A glutamate, carrying its negative charge on a short helix beside a glycine, is the most distinctive residue of this site on the anti-sigma factor antagonist of a Solirubrobacterales bacterium. Around it lie other helices, loops and β-strands. Every structure and binding outcome described here comes from computational prediction, not from measurement.

The target sequence, possibly one domain of the protein: MQSNFAVETHITGGVVRLALSGELDLVSTPALERAMDELTPEVELIIIDLRAVEFMDSTGLHGVLRAQQRAHDSSQRFALIRGGDQVQRLFELTGVAEGLTIVDSPGELVEAHGTSWRQAETET

The starting antibody Fv: VH: QVQLVQSGAEVKKPGSSVKVSCKASGYTTTGGAIHWVRQAPGQGLEWMGWIVLLLGYPQYNEKFKGRVTITADKSTSTAYMELSSLRSEDTAVYYCARRKKSISYWGQGTTVTVSS VL: DIQMTQSPSSLSASVGDRVTITCKASQNILSRLAWYQQKPGKAPKSLISSASNLQSGVPSRFSGSGSGTDFTLTISSLQPEDFATYFCQQRLDSPPTFGQGTKVEIK

Computed backbone of the complex, before any changes:
């Protein structure tokens, strides 16, 4: 049984969570790029959720790094939710783990931003 | 064990460019990332950017984007930082650093002096 | 960018004194804070990661505490070799900014 790559976009106020699933590689990285292209400037925090990613290679990792740089170029914050062992080992072996903001759950990031983000949401 | 060896001190005129090298050596030097940090005399530390050696993809502090170029040569396990349009406030010690398990390992530093 | 403000900028203390250095972040950085020691003419050296995790080979007289926006580095009994400048760095968001430093001088 083969998994196909997918990106599910979940928006809550100024926070966008891109939930990735399947394999992130040369063939599938353009779908991540398209999802990043569709985000509006009002997004304050972009979360790449790696929990359902089954495999990532160096091409996929490069795509994540480009997404991080694009977010920072637009003054948007960027973080990842920790993936499975295979993904995290790739980050450790390549040395990128310490240059990425990786958290264990989306709640940690929402709470770090939560007061100002949730205040803006309630004022609508 | 990872060692980082930087190129020697440089004296530059305003408006010119400088390119500092950082050679990573040791068993695991083909992977990893090199960060660039500078320290002006009597001042604190300022992160400039980083590059993943294996991927060759740099990321920059926006403060320096447009003037800094970070590159890598995989065949020599060497990272480079080039700073253009130099000004007197760019006078600093430039460090390369590697992080592993949250510990930072630093090169010896490269003094760049910009004077007219 | 997340601003990191250290206090005090400098201090003088005697050998054996308890020294406390604080670092304040402009916004919540969870526990994503590192401490460094730098001696004159040398590159910085890691002391503490993740606010409180003492690095291997660092003497146990060093400790770190805090979370959110307020962090503390403590030297429980100052030694002559602890004369240095100390920096904090946040590692939550890019760019990973540093505090301006605290110079510790031995009386």
């Amino acid at each position: 049984m083969q998994s196909n790559f997918a990106v599910e976009t979940h928006i809550t106020g100024g926070v966008v969570r891109l939930a990735l699933s399947g394999e992130l590689d040369l063939v599938s990285t353009p779908a991540l790029e398209r999802a990043m292209d569709e985000l509006t400037p009002e997004v304050e925090l972009i979360i790449i959720d790696l929990r359902a990613v089954e495999f990532m290679d160096s091409t996929g990792l490069h795509g994540v790094l480009r997404a991080q740089q694009r977010a920072h170029d637009s003054s948007q914050r960027f973080a990842l939710i920790r993936g499975g062992d295979q993904v995290q080992r790739l980050f450790e072996l390549t040395g990128v783990a310490e240059g990425l903001t990786i958290v264990d759950s989306p709640g940690e990031l929402v709470e770090a931003h939560g007061t100002s983000w949730r205040q803006a949401e309630t004022e609508t | 064990q990872v060692q980082l060896v930087q190129s020697g001190a440089e004296v530059k005129k305003p408006g010119s460019s400088v390119k500092v090298s950082c050679k990573a050596s040791g068993y695991t030097t083909t992977g990893g990332a090199i960060h660039w940090v500078r320290q002006a005399p009597g001042q604190g530390l300022e992160w400039m950017g980083w590059i993943v050696l294996l991927l060759g993809y740099p990321q920059y502090n926006e403060k320096f984007k447009g003037r800094v170029t970070i590159t890598a040569d995989k065949s020599t396990s060497t990272a480079y930082m080039e700073l253009s349009s130099l000004r007197s406030e760019d006078t600093a010690v430039y460090y390369c650093a590697r992080r592993k398990k949250s510990i930072s390992y630093w090169g010896q530093g490269t003094t760049v002096t910009v004077s007219s | 960018d997340i601003q990191m403000t250290q206090s005090p900028s400098s201090l003088s203390a005697s050998v054996g004194d308890r020294v406390t250095i604080t670092c304040k972040a402009s916004q919540n950085i969870l526990s994503r804070l590192a401490w460094y020691q730098q001696k004159p003419g040398k590159a910085p050296k890691s002391l503490i990661s993740s606010a409180s995790n003492l690095q291997s080979g660092v003497p146990s007289r060093f400790s770190g505490s805090g979370s959110g926006t307020d962090f503390t580095l403590t030297i429980s009994s100052l030694q002559p070799e602890d004369f240095a400048t100390y920096f904090c760095q946040q590692r939550l968001d890019s760019p990973p900014t540093f505090g301006q430093g605290t110079k510790v001088e031995i009386k």

Antibody residues are marked HC (heavy chain) or LC (light chain) and numbered sequentially along each chain; unmarked residues belong to the target. Each variant is built on and compared with the working design, the best so far.

In the starting model, CDR-H2 lies against the helical stretch from L61 to Q69 and also reaches V96 and G99. HC R99 meets the glutamate, E98. The light chain spans R77, T101, I102 and A112.

The first variant combines HC Y57->W with HC S104->F and scores far below the starting design. HC Y57, in CDR-H2, rests against H62, L65 and R66, while HC S104, in CDR-H3, has no lasting contact. Both substitutions add aromatic bulk, but the complex cannot be modelled reliably, and this pair alone cannot separate their effects.

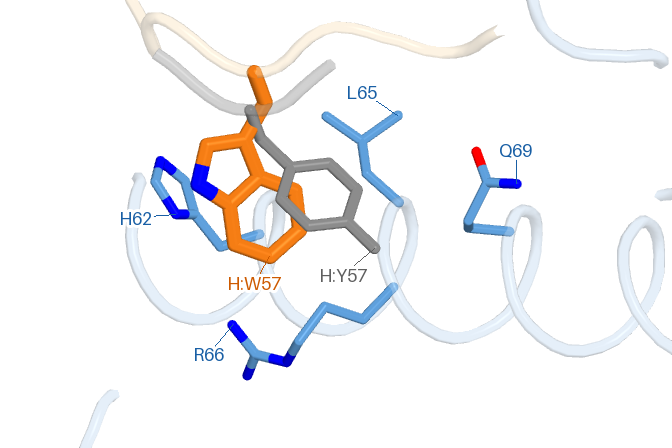
HC Y57->W near H62, L65, R66 and Q69, with the old side chain gray, the new one orange and target residues blue. Each close-up shows one of several predicted models, with close polar atoms joined by dashes; some don't hold up in repeat predictions, and the text doesn't count them.

HC Y57->W by itself also underperforms badly in silico. Again no dependable binding mode emerges, so this substitution suffices for a large predicted loss. Tryptophan is wider than tyrosine and lacks its hydroxyl, and it may fit poorly against the helix.

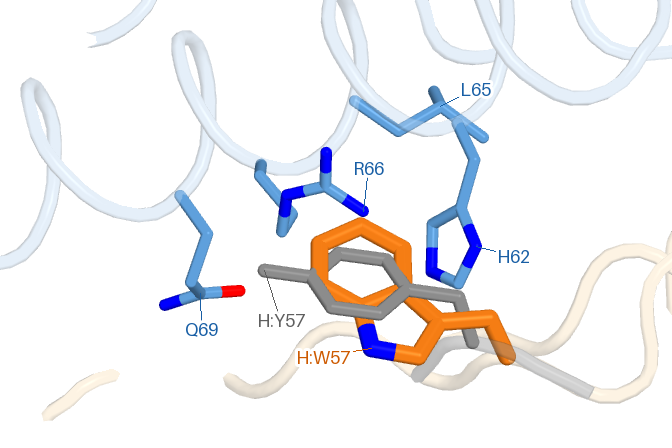
HC Y57->W with H62, L65, R66 and Q69.

Pairing HC Y57->W with HC S102->R gives a variant strongly disfavored by the calculation. HC S102, in CDR-H3, only grazes E98. An arginine could in principle pair with that carboxylate, but the antibody's placement is uncertain, and the tryptophan masks whatever the arginine might do alone.

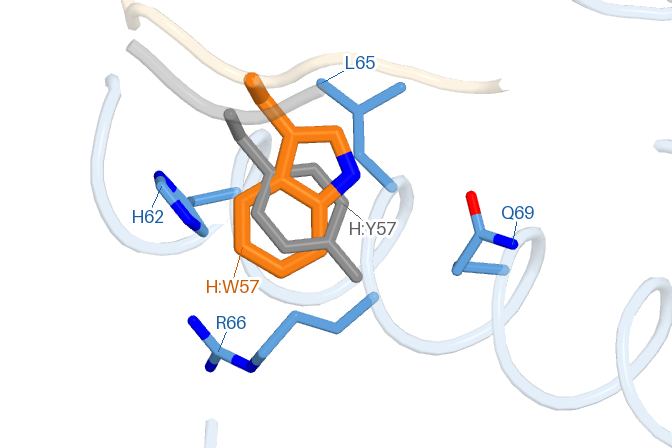
HC Y57->W beside H62, L65, R66 and Q69.

LC L30->I together with LC L92->Y is expected to make a much weaker binder. LC L30, in CDR-L1, leans on A112, and LC L92, in CDR-L3, lies against T101 and hydrogen-bonds to it through its backbone. Branching closer to the backbone or a larger ring could disturb this fit, but no trustworthy model shows which matters.

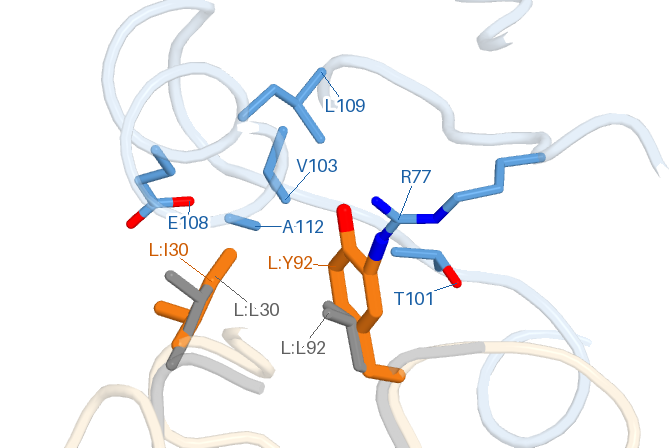
LC L92->Y and LC L30->I with R77, T101, V103, E108, L109 and A112.

With LC R91->F, the variant scores far below the working design. This CDR-L3 arginine has no persistent target contact, and the variant yields no reliable complex, so contacts do not explain the loss. The arginine may help organize the antibody's own loops.

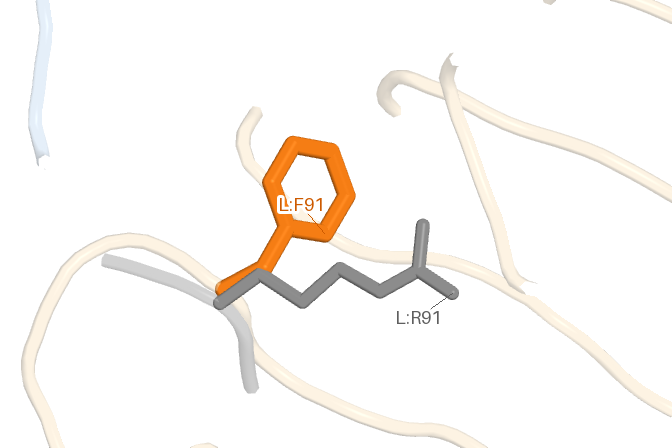
LC R91->F, with no target residue close enough to draw.

HC P58->A outperforms the working design in silico by a wide margin. The CDR-H2 proline only brushes Q69, and the alanine makes no sustained contact, while HC A33 newly settles against G95. Since proline restricts backbone geometry, its removal may let the heavy chain seat differently. HC A58 enters the working design.

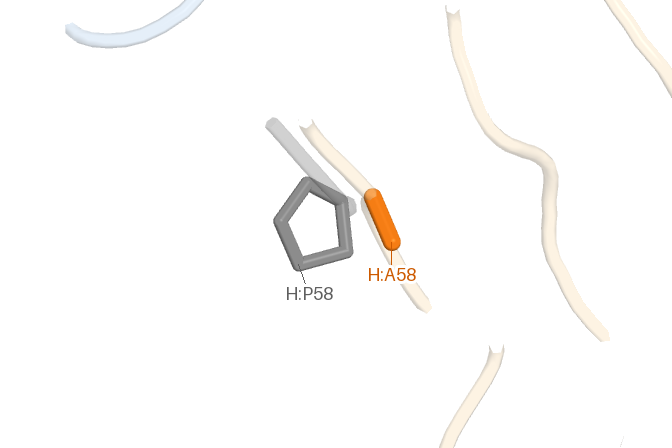
HC P58->A, with no target residue near enough to show.

LC N28->R scores about level with the working design. The CDR-L1 asparagine hydrogen-bonds to the backbone of E111 and touches A112. Arginine keeps both interactions and adds packing and a salt bridge with E111, while HC E62 no longer sits near the like-charged D73. Surface ion pairs compete with water, which may be why so little comes of this. The asparagine stays.

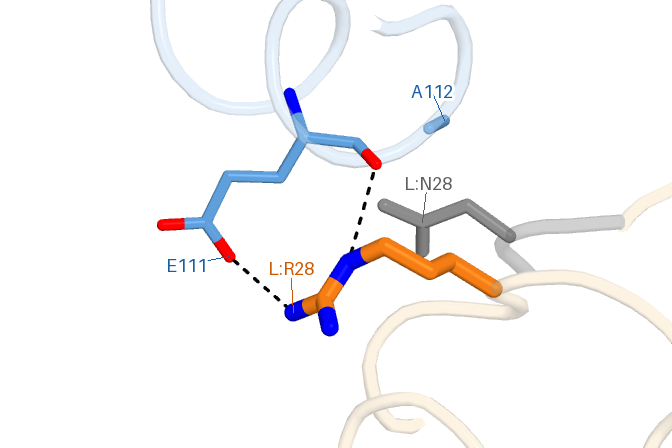
LC N28->R beside E111 and A112.

The calculation disfavors LC D93->G. The CDR-L3 aspartate forms a salt bridge with R77, on a target strand, whereas glycine holds no contact. Losing the side chain probably leaves this surface unengaged and may loosen the loop.

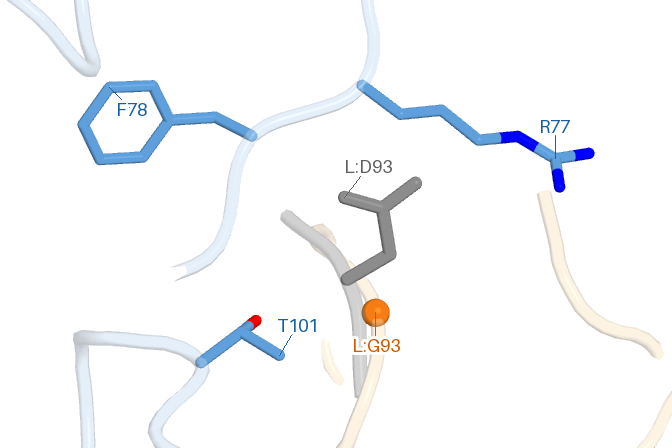
LC D93->G with R77, F78 and T101.

HC Y57->N is expected to be a far weaker binder. The tyrosine's packing on H62, L65 and R66 gives way to a complex too uncertain to interpret. With both a larger aromatic and a smaller polar residue disfavored, the position seems to need tyrosine's particular size and shape.

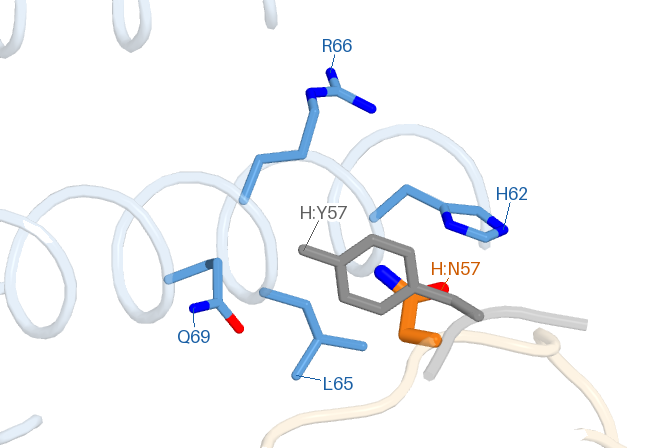
HC Y57->N near H62, L65, R66 and Q69.

HC G32->N and HC A33->L, made together in CDR-H1, score above the working design. The backbone hydrogen bond from HC G32 to T94 disappears, and the asparagine has no regular partner. The leucine lies against E98, where the alanine touched G95, and HC H35 gains a hydrogen bond to E98. Meanwhile HC W50 loses L65 and V96, and HC L55 loses S58. Enclosing the glutamate's carbon chain while satisfying its carboxylate may outweigh these losses, though neither substitution can be credited alone. Both are carried forward.

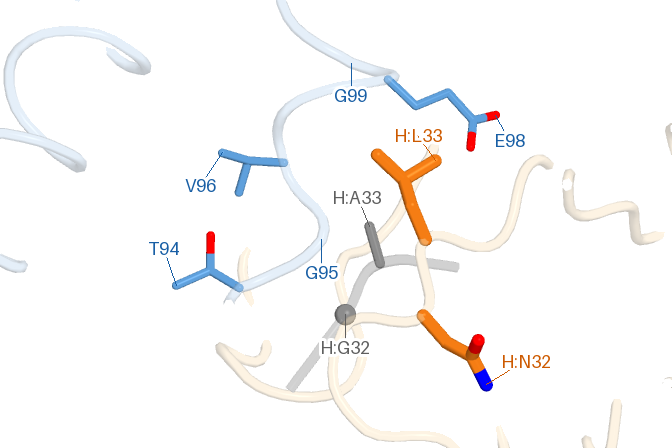
HC A33->L and HC G32->N with T94, G95, V96, E98 and G99.

HC T30->P with HC G31->L leaves predicted binding essentially unchanged. Both original CDR-H1 residues skim L93, and the glycine also skims T94 and G95. The leucine lies against L93, while the proline has no stable contact. The added hydrophobic contact may be small or offset by a stiffer loop, and neither substitution is kept.

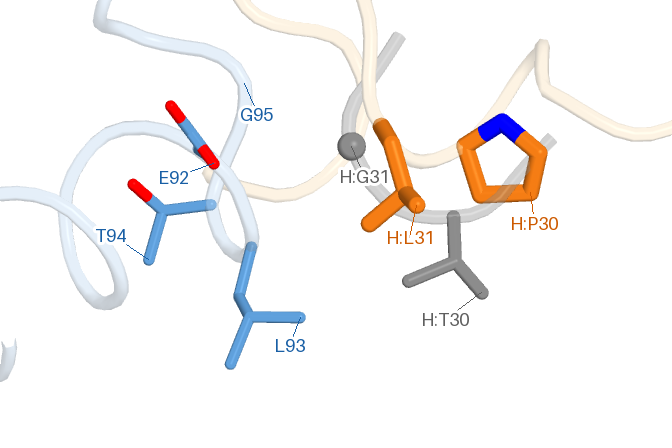
HC G31->L and HC T30->P beside E92, L93, T94 and G95.

LC D93->W is favored by the calculation. The salt bridge with R77 is exchanged for an indole spread across L45, R77, A79, T101 and L109. This largely nonpolar patch, which can include the arginine's carbon chain, plausibly rewards broad coverage more than charge pairing. That would also fit the loss with glycine, which offers neither.

The heavy chain adjusts as well. HC Y57 now touches and hydrogen-bonds to Q68, HC Q59 gives up hydrogen bonds to Q68 and the L65 backbone and rests on H72, and HC L55 leaves H62. LC W93 joins the working design.

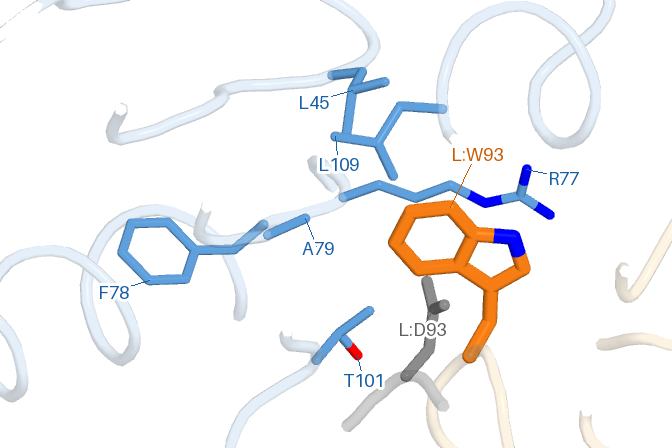
LC D93->W with L45, R77, F78, A79, T101 and L109.

For HC R99->K, the calculation shows no clear preference. The CDR-H3 arginine lies along E98 and forms a salt bridge with it, and lysine retains only the packing. That ion pair therefore seems dispensable when a long, basic side chain remains. The arginine is retained.

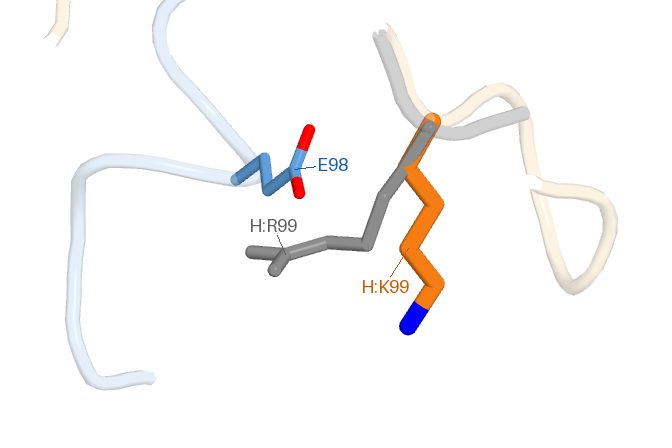
HC R99->K beside E98.

LC L92->R underperforms the working design in silico. The backbone hydrogen bond to T101 survives, and the arginine adds a hydrogen bond to the E108 backbone and a salt bridge with E111. LC R32 also pairs with E108, and HC Y57 hydrogen-bonds to Q69. However, LC N28 and LC L30 both lose A112, and HC Y57 loses its packing on Q68. The new polar contacts apparently do not repay the lost fit, so the leucine stays.

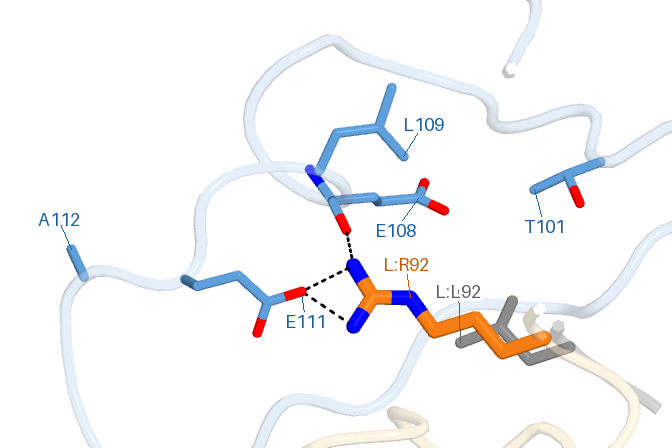
LC L92->R with T101, E108, L109, E111 and A112.

HC Q59->L scores on a par with the working design. Either side chain at this CDR-H2 position rests on H72, suggesting that the contact no longer needs an amide. LC L30 loses its contact with E108, and the substitution is not adopted.

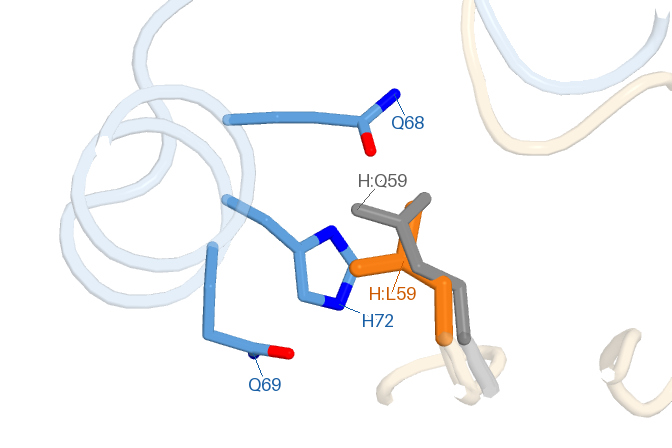
HC Q59->L near Q68, Q69 and H72.

LC N28->R, tried on the current working design, is expected to bind about as well. Both residues touch E111 and A112 and hydrogen-bond to the E111 backbone. Arginine again adds a salt bridge with E111, and HC Q59 gains a hydrogen bond to H72. The extra charge pair appears to be worth little in this setting too, and the asparagine remains.

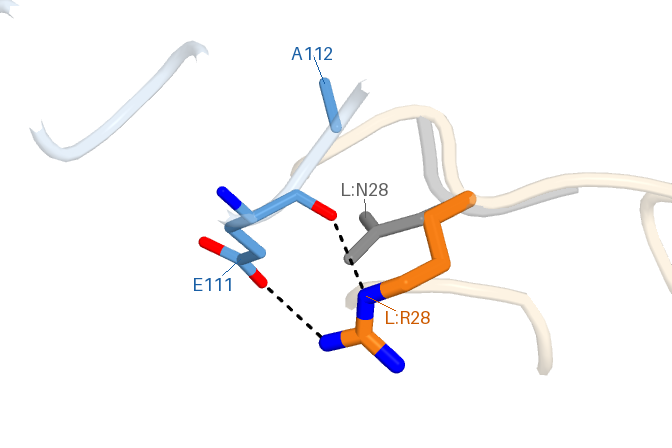
LC N28->R with E111 and A112.

HC T30->H is neither favored nor disfavored. Threonine and histidine both lie against E92, so this CDR-H1 position seems tolerant of either shape. The threonine is kept.

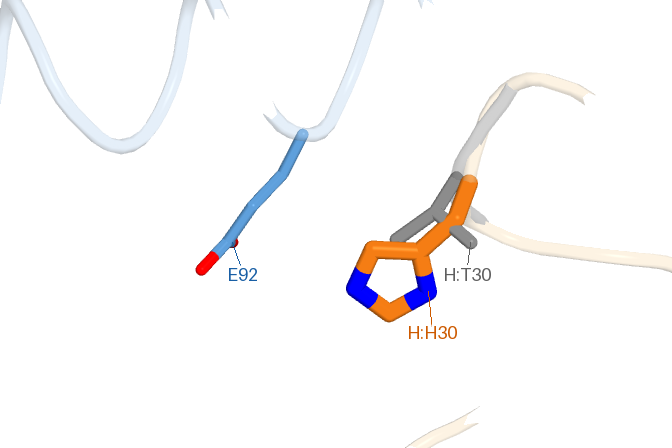
HC T30->H beside E92.

The best design overall carries HC G32->N, HC A33->L, HC P58->A and LC D93->W. It is predicted to be a far stronger binder than the start, with a confidently modelled interface.

Its sequence: VH: QVQLVQSGAEVKKPGSSVKVSCKASGYTTTGNLIHWVRQAPGQGLEWMGWIVLLLGYAQYNEKFKGRVTITADKSTSTAYMELSSLRSEDTAVYYCARRKKSISYWGQGTTVTVSS VL: DIQMTQSPSSLSASVGDRVTITCKASQNILSRLAWYQQKPGKAPKSLISSASNLQSGVPSRFSGSGSGTDFTLTISSLQPEDFATYFCQQRLWSPPTFGQGTKVEIK

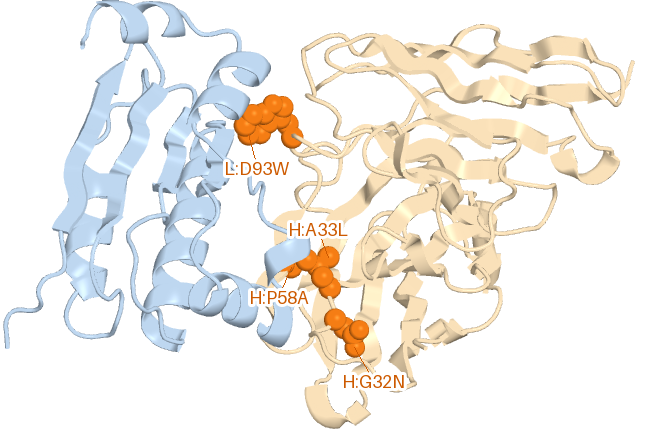
The whole final complex, with the target pale blue, the antibody pale orange and side chains that differ from the start as orange spheres.

Against this target, the predictions favor tyrosine at HC 57, lying on L65 and Q68, and tryptophan at LC 93, covering the patch around L45, R77, A79 and L109. They favor surrounding E98 with leucine at HC 33, tested only alongside asparagine at HC 32, and a long basic residue at HC 99. Alanine is preferred to proline at HC 58, probably for backbone reasons. Leucines at LC 30 and LC 92 go with a close fit to A112 and T101, while HC 30, HC 59 and LC 28 tolerate the alternatives tried.

The predictions argue against tryptophan or asparagine at HC 57, phenylalanine in place of LC R91, glycine at LC 93, arginine at LC 92, and the combination of LC I30 with LC Y92. Added salt bridges to E108 and E111 bring no computed gain, so packing is best not traded away to obtain them.